The binder covers a patch of loops on an endonuclease/exonuclease/phosphatase domain-containing protein from Glomeromycetes. This surface mixes hydrophobic side chains with charged and polar ones, and two helices of a 65-residue minibinder lie against it.

Target sequence: MNGTNSLRVATFNIRYDSMGGGSPALNVNETINTNIFKGEAPWYVRRRKLAEAILFHKIDIIGLQEVLVNQVQDLKVLLGEDWEWIGVGRDDGKDKGEFVPIFYRNKRVKLLESKNIWLSKTPDLPGSIGWDAILPRIVTQARFQDLLTNLKFWWFNTHFDNEGRIAREESARLIIKNSHHLLKSDSEILILTGDLNCEEKEEPYQLLTGKKYIEKSLKTDELFCDSRYEITRPHATSFGYSNTFTGFSPNVKPNRIDFILINDNVLLKNKSVKVLNHGVMPNRYDDELFISDHRPVIADLLFL

Starting binder: MTEEEKEKKLKAEFLKIHRKYMIAHPGANEVLTPFYYQFMDTPKSNLKLKRQIFKDHLAYVKKLD

Computed backbone of the complex, before any changes:
């Protein structure tokens, strides 16, 4: 789909199936009138347009959140044979509960290895709940090779707890610790995606970014940059929307809680990765259907 | 108490019980997680329904003891 040397990466909280995984079986030839739904439409109503958005935007690899096992299966069919995925359910490390899966174009990137950890004091224990979190939270950790450049990169995809403030802060610390363990040189690339359930002013983001965007002193070592603020073209700004969470109503106050972060050494120190574009795309069009209560976030990365 | 204050207190009580049983009974998470979503997805203005969901949740978790 993407014919350039850049890799189009994304993050998208797709909103879990509100029927508890009981959406009707996918019929690829079915036409559904979406104009009759106000607020949250069921997954079976949203799923085709959501998949079409991923395909139309020519995304190469995407971290998703709030994905039940039936939604993984639906997306595998709707995205087609050129796509593969990895991840496990957060409740049992198999297929129960929400996944934070990574879907990717198998002719553009090759999976080398993967692991799942729980955001808790016992990261290797499936289903474990951390600190003041309400739910189990999981990180899908993977290593890929970009088949166009032969360069390898790590990807962490996650979804921080929505209620536990301490859990979100400790989750950020655990991710930093794991990144330091896995990244053995300044040239290794790590992409961190997800719904962090926090705004930029909050501690989890500040821990991850080393306060790069709110203080005059710059921290450049072994933390993350926010791709929204790292576009290399002079005078370029993020395209599209400012906020990533919308709810299912125009009356919901939007905020920015979905991020694509990149380890700072490859952007700032050795400059082996460039951010060419960043954008926040619509989740709602003329039929007024919200395909999710979040918007997809997309970035174009050039590996040098 | 205002309706907002009543909802906030009810939510705090619900989340405390929910978290307790999620931790203690990992095998029950398939049933416990839908209660969480039902409660959180119910509008704050519908306190009556939120109380009923909490009551049903309590009845279920008592069986786990």
């Amino acid at each position: 789909m993407n014919g350039t040397n850049s890799l189009r990466v994304a993050t998208f909280n797709i909103r879990y199936d509100s029927m508890g995984g009981g959406s009707p079986a996918l019929n690829v030839n079915e036409t559904i009138n979406t104009n009759i739904f106000k607020g949250e439409a069921p997954w079976y109503v949203r799923r085709r347009k959501l998949a079409e958005a991923i395909l139309f935007h020519k995304i190469d690899i995407i971290g998703l959140q709030e994905v039940l096992v039936n939604q993984v299966q639906d997306l595998k069919v709707l995205l087609g044979e050129d796509w593969e995925w990895i991840g496990v359910g957060r409740d049992d490390g198999k297929d129960k509960g929400e996944f934070v899966p990574i879907f990717y174009r198998n002719k553009r990137v090759k999976l080398l290895e993967s692991k799942n950890i729980w955001l808790s004091k016992t990261p290797d224990l499936p289903g474990s709940i951390g600190w003041d979190a309400i739910l189990p939270r999981i990180v899908t950790q993977a290593r890929f090779q970009d088949l166009l450049t032969n360069l390898k990169f790590w990807w962490f995809n996650t979804h921080f707890d929505n209620e536990g403030r301490i859990a979100r802060e400790e989750s950020a610390r655990l991710i930093i610790k794991n990144s330091h363990h896995l990244l053995k040189s300044d040239s290794e690339i790590l992409i961190l995606t997800g719904d962090l359930n926090c705004e930029e002013k909050e501690e989890p983001y500040q821990l991850l970014t080393g306060k790069k965007y709110i203080e005059k002193s710059l921290k450049t070592d072994e933390l993350f940059c926010d791709s929204r603020y790292e576009i290399t073209r002079p005078h370029a700004t993020s395209f599209g929307y400012s906020n990533t969470f919308t709810g299912f109503s125009p009356n919901v106050k939007p905020n920015r809680i979905d991020f694509i972060l990149i380890n700072d050494n490859v952007l700032l120190k050795n400059k082996s990765v460039k951010v060419l574009n960043h954008g926040v795309m619509p989740n709602r069009y003329d039929d007024e259907l919200f395909i999710s209560d979040h918007r997809p976030v997309i970035a174009d990365l050039l590996f040098l | 108490m205002t309706e907002e204050e009543k909802e906030k207190k009810l939510k705090a009580e619900f989340l405390k019980i929910h978290r307790k049983y999620m931790i203690a009974h990992p095998g029950a998470n398939e049933v416990l997680t839908p209660f969480y979503y039902q409660f959180m997805d119910t509008p704050k203005s519908n306190l009556k329904l939120k109380r009923q969901i909490f009551k049903d949740h309590l009845a279920y978790v008592k069986k786990l003891d």

All structures and effects on binding here are computed, and none has been checked by experiment.

## Variant 1: P34R

Q: The binder's Pro34, in helix 2, has no steady contact with the target. Does predicted binding survive P34R intact?

A: Yes, and it improves, so P34R is kept. Arg34 makes no steady contact either. Elsewhere, the binder's His18 gains a hydrogen bond to the backbone of target Ile134, and Met22 meets target Ile129, while binder residues 23, 29 and 30 loosen their contacts. Removing proline may let the helix settle differently.

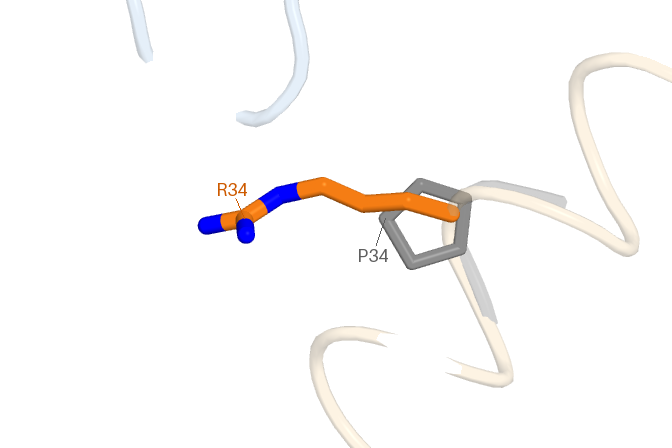
P34R, with no target residue near enough to draw; close-ups show the old side chain in gray, the new in orange and target residues in blue. Only one of the repeated predictions is pictured each time, with dashes for its possible hydrogen bonds; some don't hold up in repeat predictions, and the text doesn't count them.

## Variant 2: N29R

Q: The binder's Asn29, in helix 2, grazes target Asp91. Is N29R predicted to bind better, worse or equivalently?

A: About equivalently, so it is not kept. Arg29 reaches the target's Gly127 backbone and Ile129, and binder Arg19 meets target Ile134. However, the binder's His18 and Met22 lose contacts, which may cancel the gains.

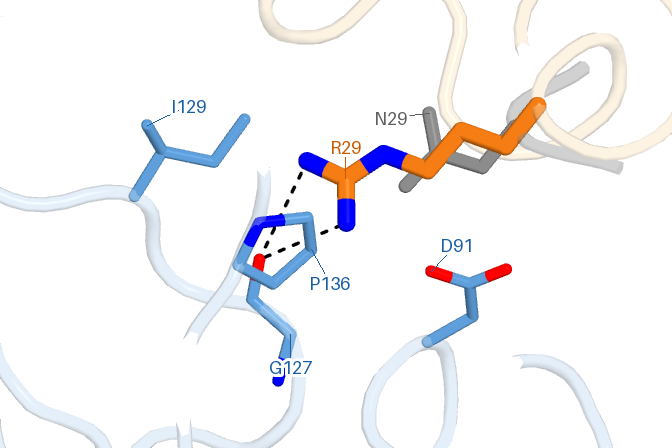
N29R beside target Asp91, Gly127, Ile129 and Pro136.

## Variant 3: E30R

Q: The binder's Glu30, in helix 2, only brushes target Asp91 and Lys96. What does E30R do to predicted affinity?

A: It lowers it sharply, and the binder can no longer be placed reliably. Putting a positive charge near Lys96 may cause repulsion.

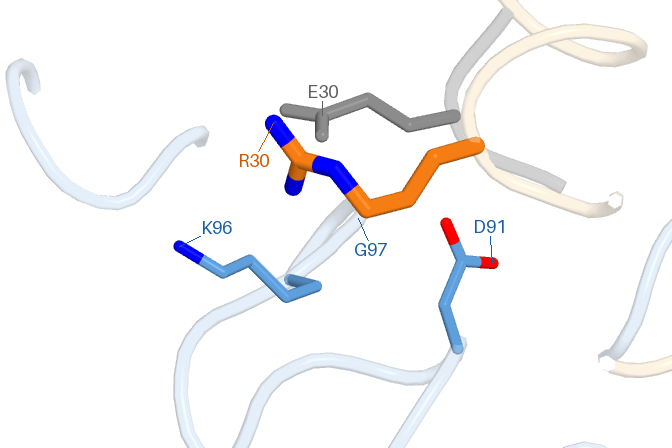
E30R beside target Asp91, Lys96 and Gly97.

## Variant 4: M22K

Q: The binder's Met22, in helix 1, rests against target Ile129 and Pro136. Does predicted binding survive M22K intact?

A: No, it weakens greatly, and no dependable binding arrangement emerges. Lysine probably pays a heavy cost for bringing its charge among these hydrophobic residues.

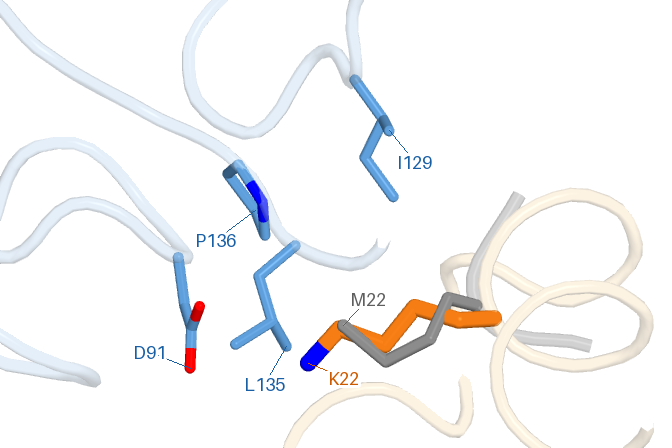
M22K beside target Asp91, Ile129, Leu135 and Pro136.

## Variant 5: I23V

Q: The binder's Ile23, in helix 1, lightly touches target Ile129. Does I23V give a better, worse or equivalent predicted binder?

A: A roughly equivalent one, so Ile23 stays. Val23 sits against Ile129, and the binder's His18 and Arg19 add contacts without evident benefit. A smaller hydrophobic side chain seems sufficient here.

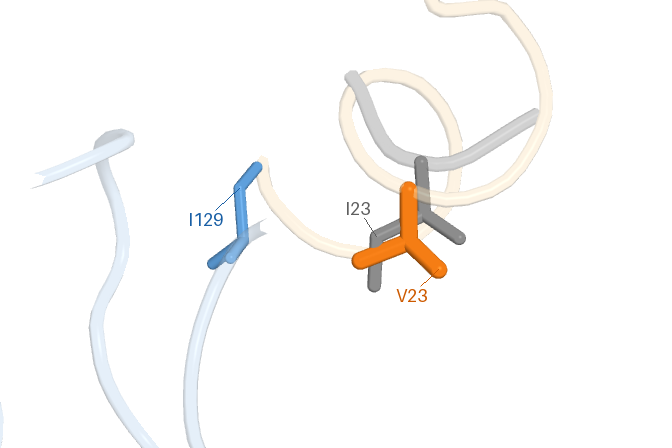
I23V beside target Ile129.

## Variant 6: R19K

Q: The binder's Arg19, in helix 1, hydrogen-bonds to the backbone of target Trp131 and Ala133. How does R19K affect predicted affinity?

A: It lowers it steeply, leaving the binder's position uncertain. Lysine keeps the charge but probably cannot bridge two backbone carbonyls as arginine's broad guanidinium group can.

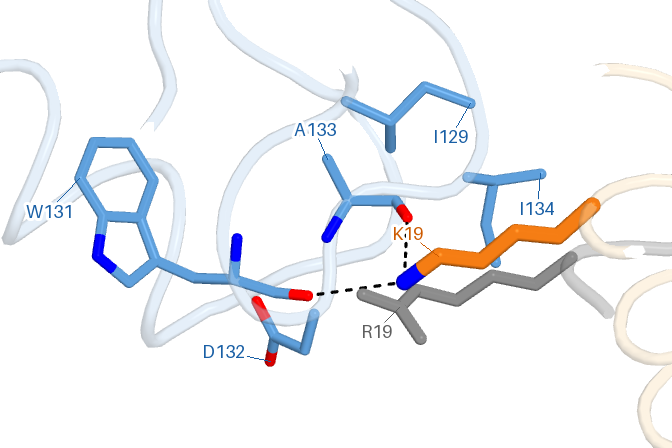
R19K beside target Ile129 and the Trp131 to Ile134 stretch.

## Variant 7: H18Y

Q: The binder's His18, in helix 1, hydrogen-bonds to the backbone of target Ile134. Is binding expected to survive H18Y intact?

A: No, it is predicted to weaken severely, with no trustworthy model of the complex. Tyrosine is longer and likely cannot put its hydroxyl where histidine puts a ring nitrogen.

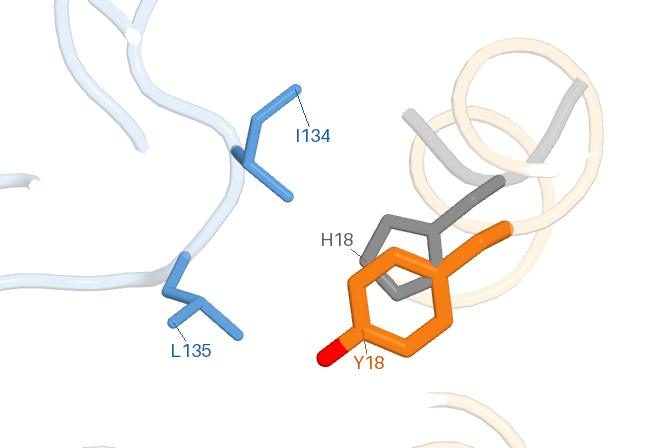
H18Y beside target Ile134 and Leu135.

## Variant 8: N29H

Q: The binder's Asn29 still makes only glancing contact with target Asp91. Is N29H predicted to bind better, worse or equivalently?

A: Better, and N29H joins P34R in the best design so far. His29 lies against Asp91. In helix 1, Arg19 gains contact with target Asp132 and Ile134, and Ile23 with target Ile129. The compact ring may fill this spot without displacing helix 1, as arginine seemed to do.

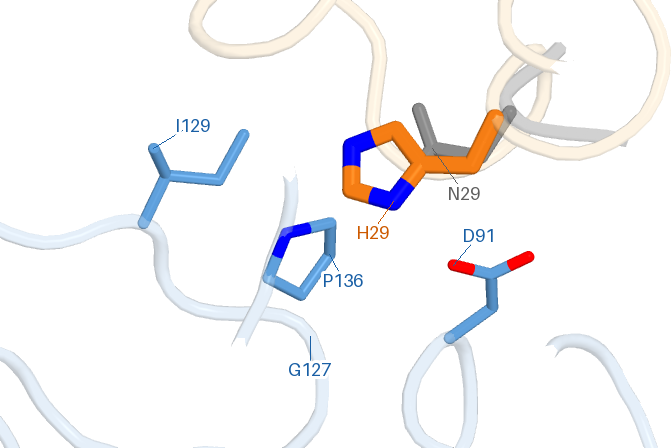
N29H beside target Asp91, Gly127, Ile129 and Pro136.

## Variant 9: R19E

Q: The binder's Arg19 now touches target Asp132 and Ile134 while holding the Trp131 and Ala133 backbone. What does R19E do to predicted affinity?

A: It lowers it drastically, and the binder finds no convincing placement. Glutamate cannot donate hydrogen bonds to carbonyls and may repel Asp132. Since lysine also fares badly, arginine's shape appears to matter beyond its charge.

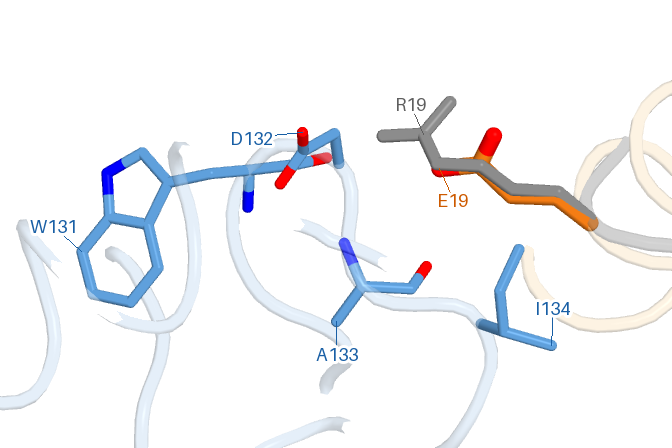
R19E laid onto the earlier design's pose, beside target Trp131, Asp132, Ala133 and Ile134.

## Variant 10: I23F

Q: The binder's Ile23 now nestles against target Ile129. Does predicted binding survive I23F intact?

A: Yes, essentially unchanged, so Ile23 stays. Phe23 makes the same contact. With valine also tolerated, this position seems to accept hydrophobic side chains of varied size.

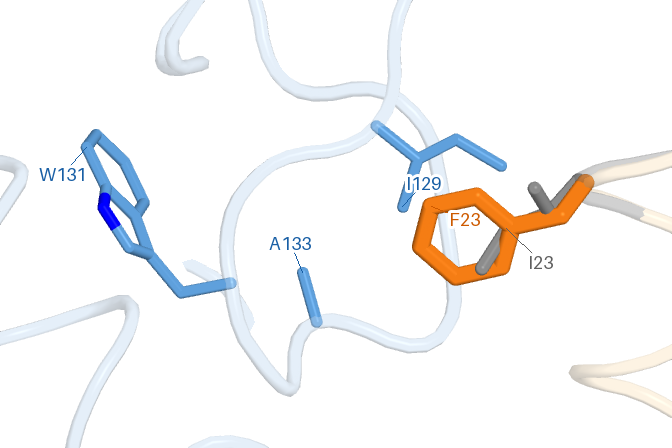
I23F beside target Ile129, Trp131 and Ala133.

## Variant 11: Y37F

Q: The binder's Tyr37, in helix 2, leans on target Tyr16 and hydrogen-bonds to target Arg90 and Glu98. Is Y37F a better, worse or equivalent predicted binder?

A: A worse one. Phe37 still meets Tyr16, but both hydrogen bonds disappear with the hydroxyl, which likely explains the drop.

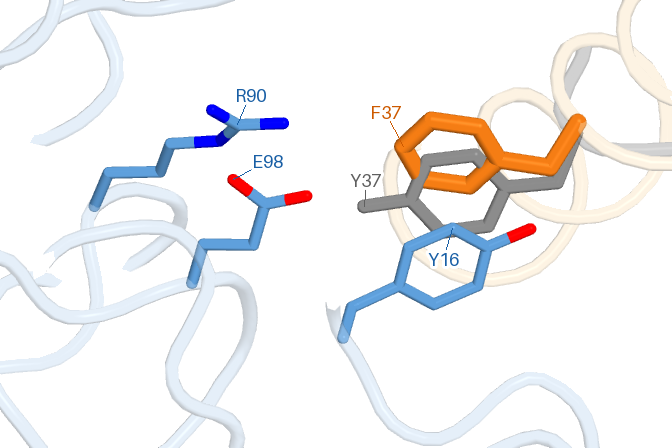
Y37F beside target Tyr16, Arg90 and Glu98.

## Variant 12: Y37I

Q: Y37I replaces the same binder tyrosine, with its links to target Tyr16, Arg90 and Glu98. What happens to predicted affinity?

A: It falls a long way. Ile37 touches Tyr16 but forms neither hydrogen bond, and binder Arg19 loses contact with target Ile134. The larger drop than with phenylalanine suggests that the ring contributes as well as the hydroxyl.

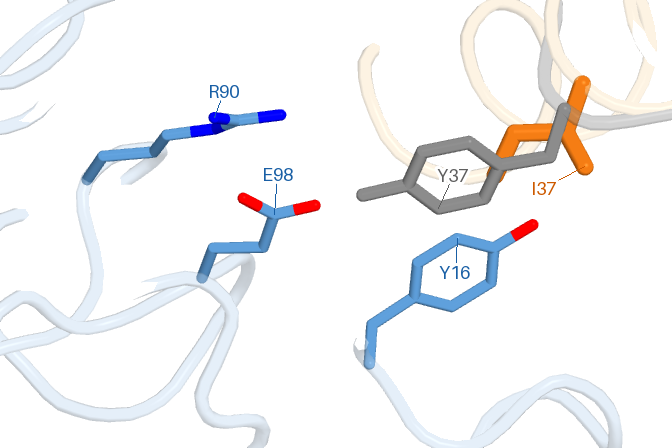
Y37I beside target Tyr16, Arg90 and Glu98.

## Variant 13: M22L

Q: The binder's Met22 now fits against target Ile129, Leu135 and Pro136. Does predicted binding survive M22L intact?

A: No, it weakens. Leu22 retains only Ile129, and binder Ile23 slips away from that residue. Leucine avoids lysine's charge, but its shorter, branched side chain seems unable to span the patch.

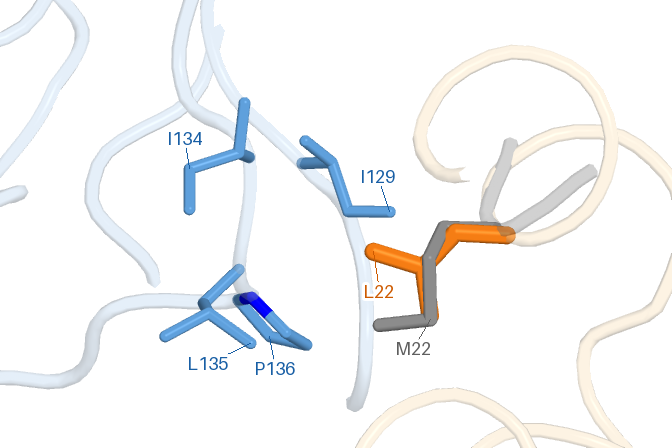
M22L beside target Ile129, Ile134, Leu135 and Pro136.

## Variant 14: E30K

Q: The binder's Glu30 remains at the fringe of target Asp91 and Lys96. Is E30K predicted to bind better, worse or equivalently?

A: Much worse. Lys30 just skims Asp91. So little contact changes that direct interactions hardly explain the loss, though the similar result with arginine points to a penalty for positive charge near Lys96.

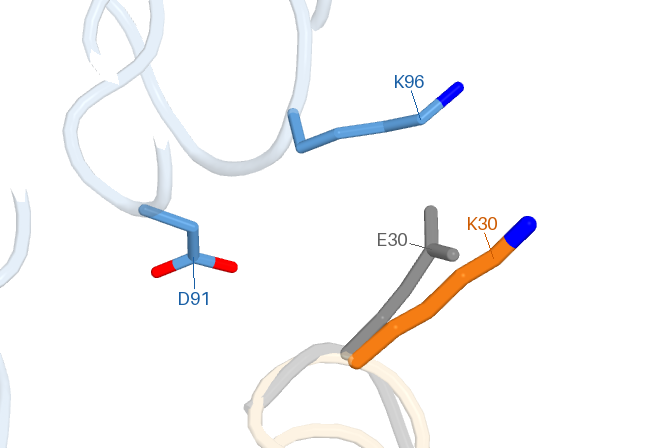
E30K beside target Asp91 and Lys96.

## Variant 15: H18R

Q: The binder's His18 lies against target Ile134 and hydrogen-bonds to its backbone. What does H18R do to predicted affinity?

A: It lowers it greatly, and the modelled binding mode becomes unreliable. Arginine can donate hydrogen bonds but, like tyrosine, may be too long for this spot.

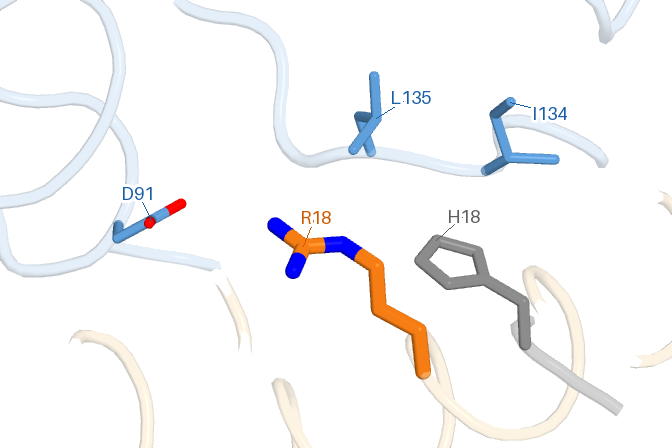
H18R beside target Asp91, Ile134 and Leu135.

## Variant 16: M40R

Q: The binder's Met40, in helix 2, scarcely reaches target Glu163. Does predicted binding survive M40R intact?

A: Yes, and it improves greatly, so M40R is carried forward. Arg40 sits near the like charge of target Arg15, which does not explain the gain. The benefit may be indirect: binder Tyr36 now touches and hydrogen-bonds to target Glu163, and Tyr37 meets target Leu135. Meanwhile, binder Met22 loses target Pro136, and binder Asp41 loses its hydrogen bond to target Tyr16.

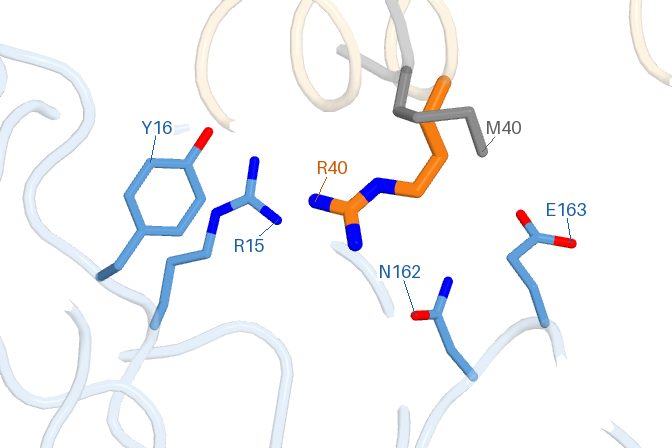
M40R beside target Arg15, Tyr16, Asn162 and Glu163.

## Variant 17: H29E

Q: The binder's His29 now hydrogen-bonds to target Asp91 and touches both it and Pro136. Is H29E a better, worse or equivalent predicted binder?

A: A worse one, so His29 stays. Glu29 still touches Asp91, but the hydrogen bond gives way to a probably repulsive pairing of negative charges. Binder Met22 regains Pro136, apparently too little to compensate.

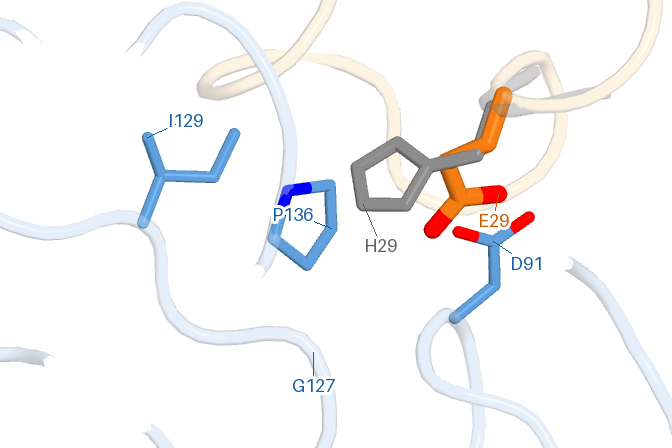
H29E beside target Asp91, Gly127, Ile129 and Pro136.

## What this target wants

The best design overall combines P34R, N29H and M40R. It is predicted to bind far better than the start, with a confidently modelled interface.

Final binder: MTEEEKEKKLKAEFLKIHRKYMIAHPGAHEVLTRFYYQFRDTPKSNLKLKRQIFKDHLAYVKKLD

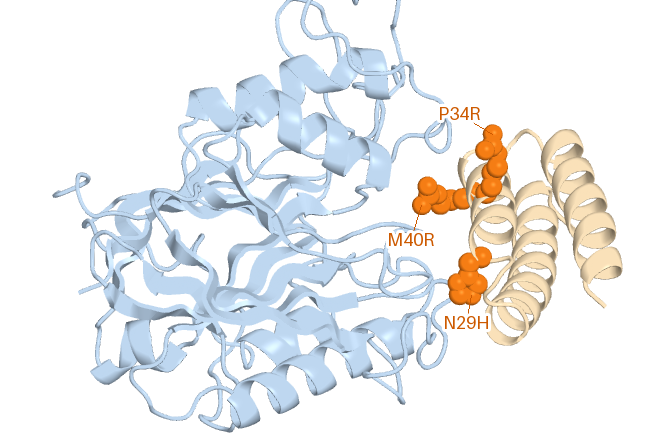
The final complex, with the target in pale blue, the binder in pale orange and side chains that differ from the start as orange spheres.

On the binder's helix 1, the predictions favor His18 and Arg19 for hydrogen bonds to the target backbone between Trp131 and Ile134, and a long, flexible, hydrophobic Met22 against Ile129 and Leu135. Even similar replacements at 19 and 22 are costly, whereas position 23 accepts valine, isoleucine or phenylalanine.

On helix 2, they favor Tyr37, with its ring against target Tyr16 and its hydroxyl between Arg90 and Glu98, and His29 beside target Asp91. Arginine is preferred to the starting residues at 34 and 40, apparently for indirect reasons. The binder's Lys11, Leu15 and Tyr36 around target Glu163, and its Asp41 paired with target Arg15, also form part of the interface but are never varied.

The predictions argue against positive charge at binder positions 22 and 30, negative charge at 19 and 29, longer side chains at 18, and losing either the hydroxyl or the ring at 37.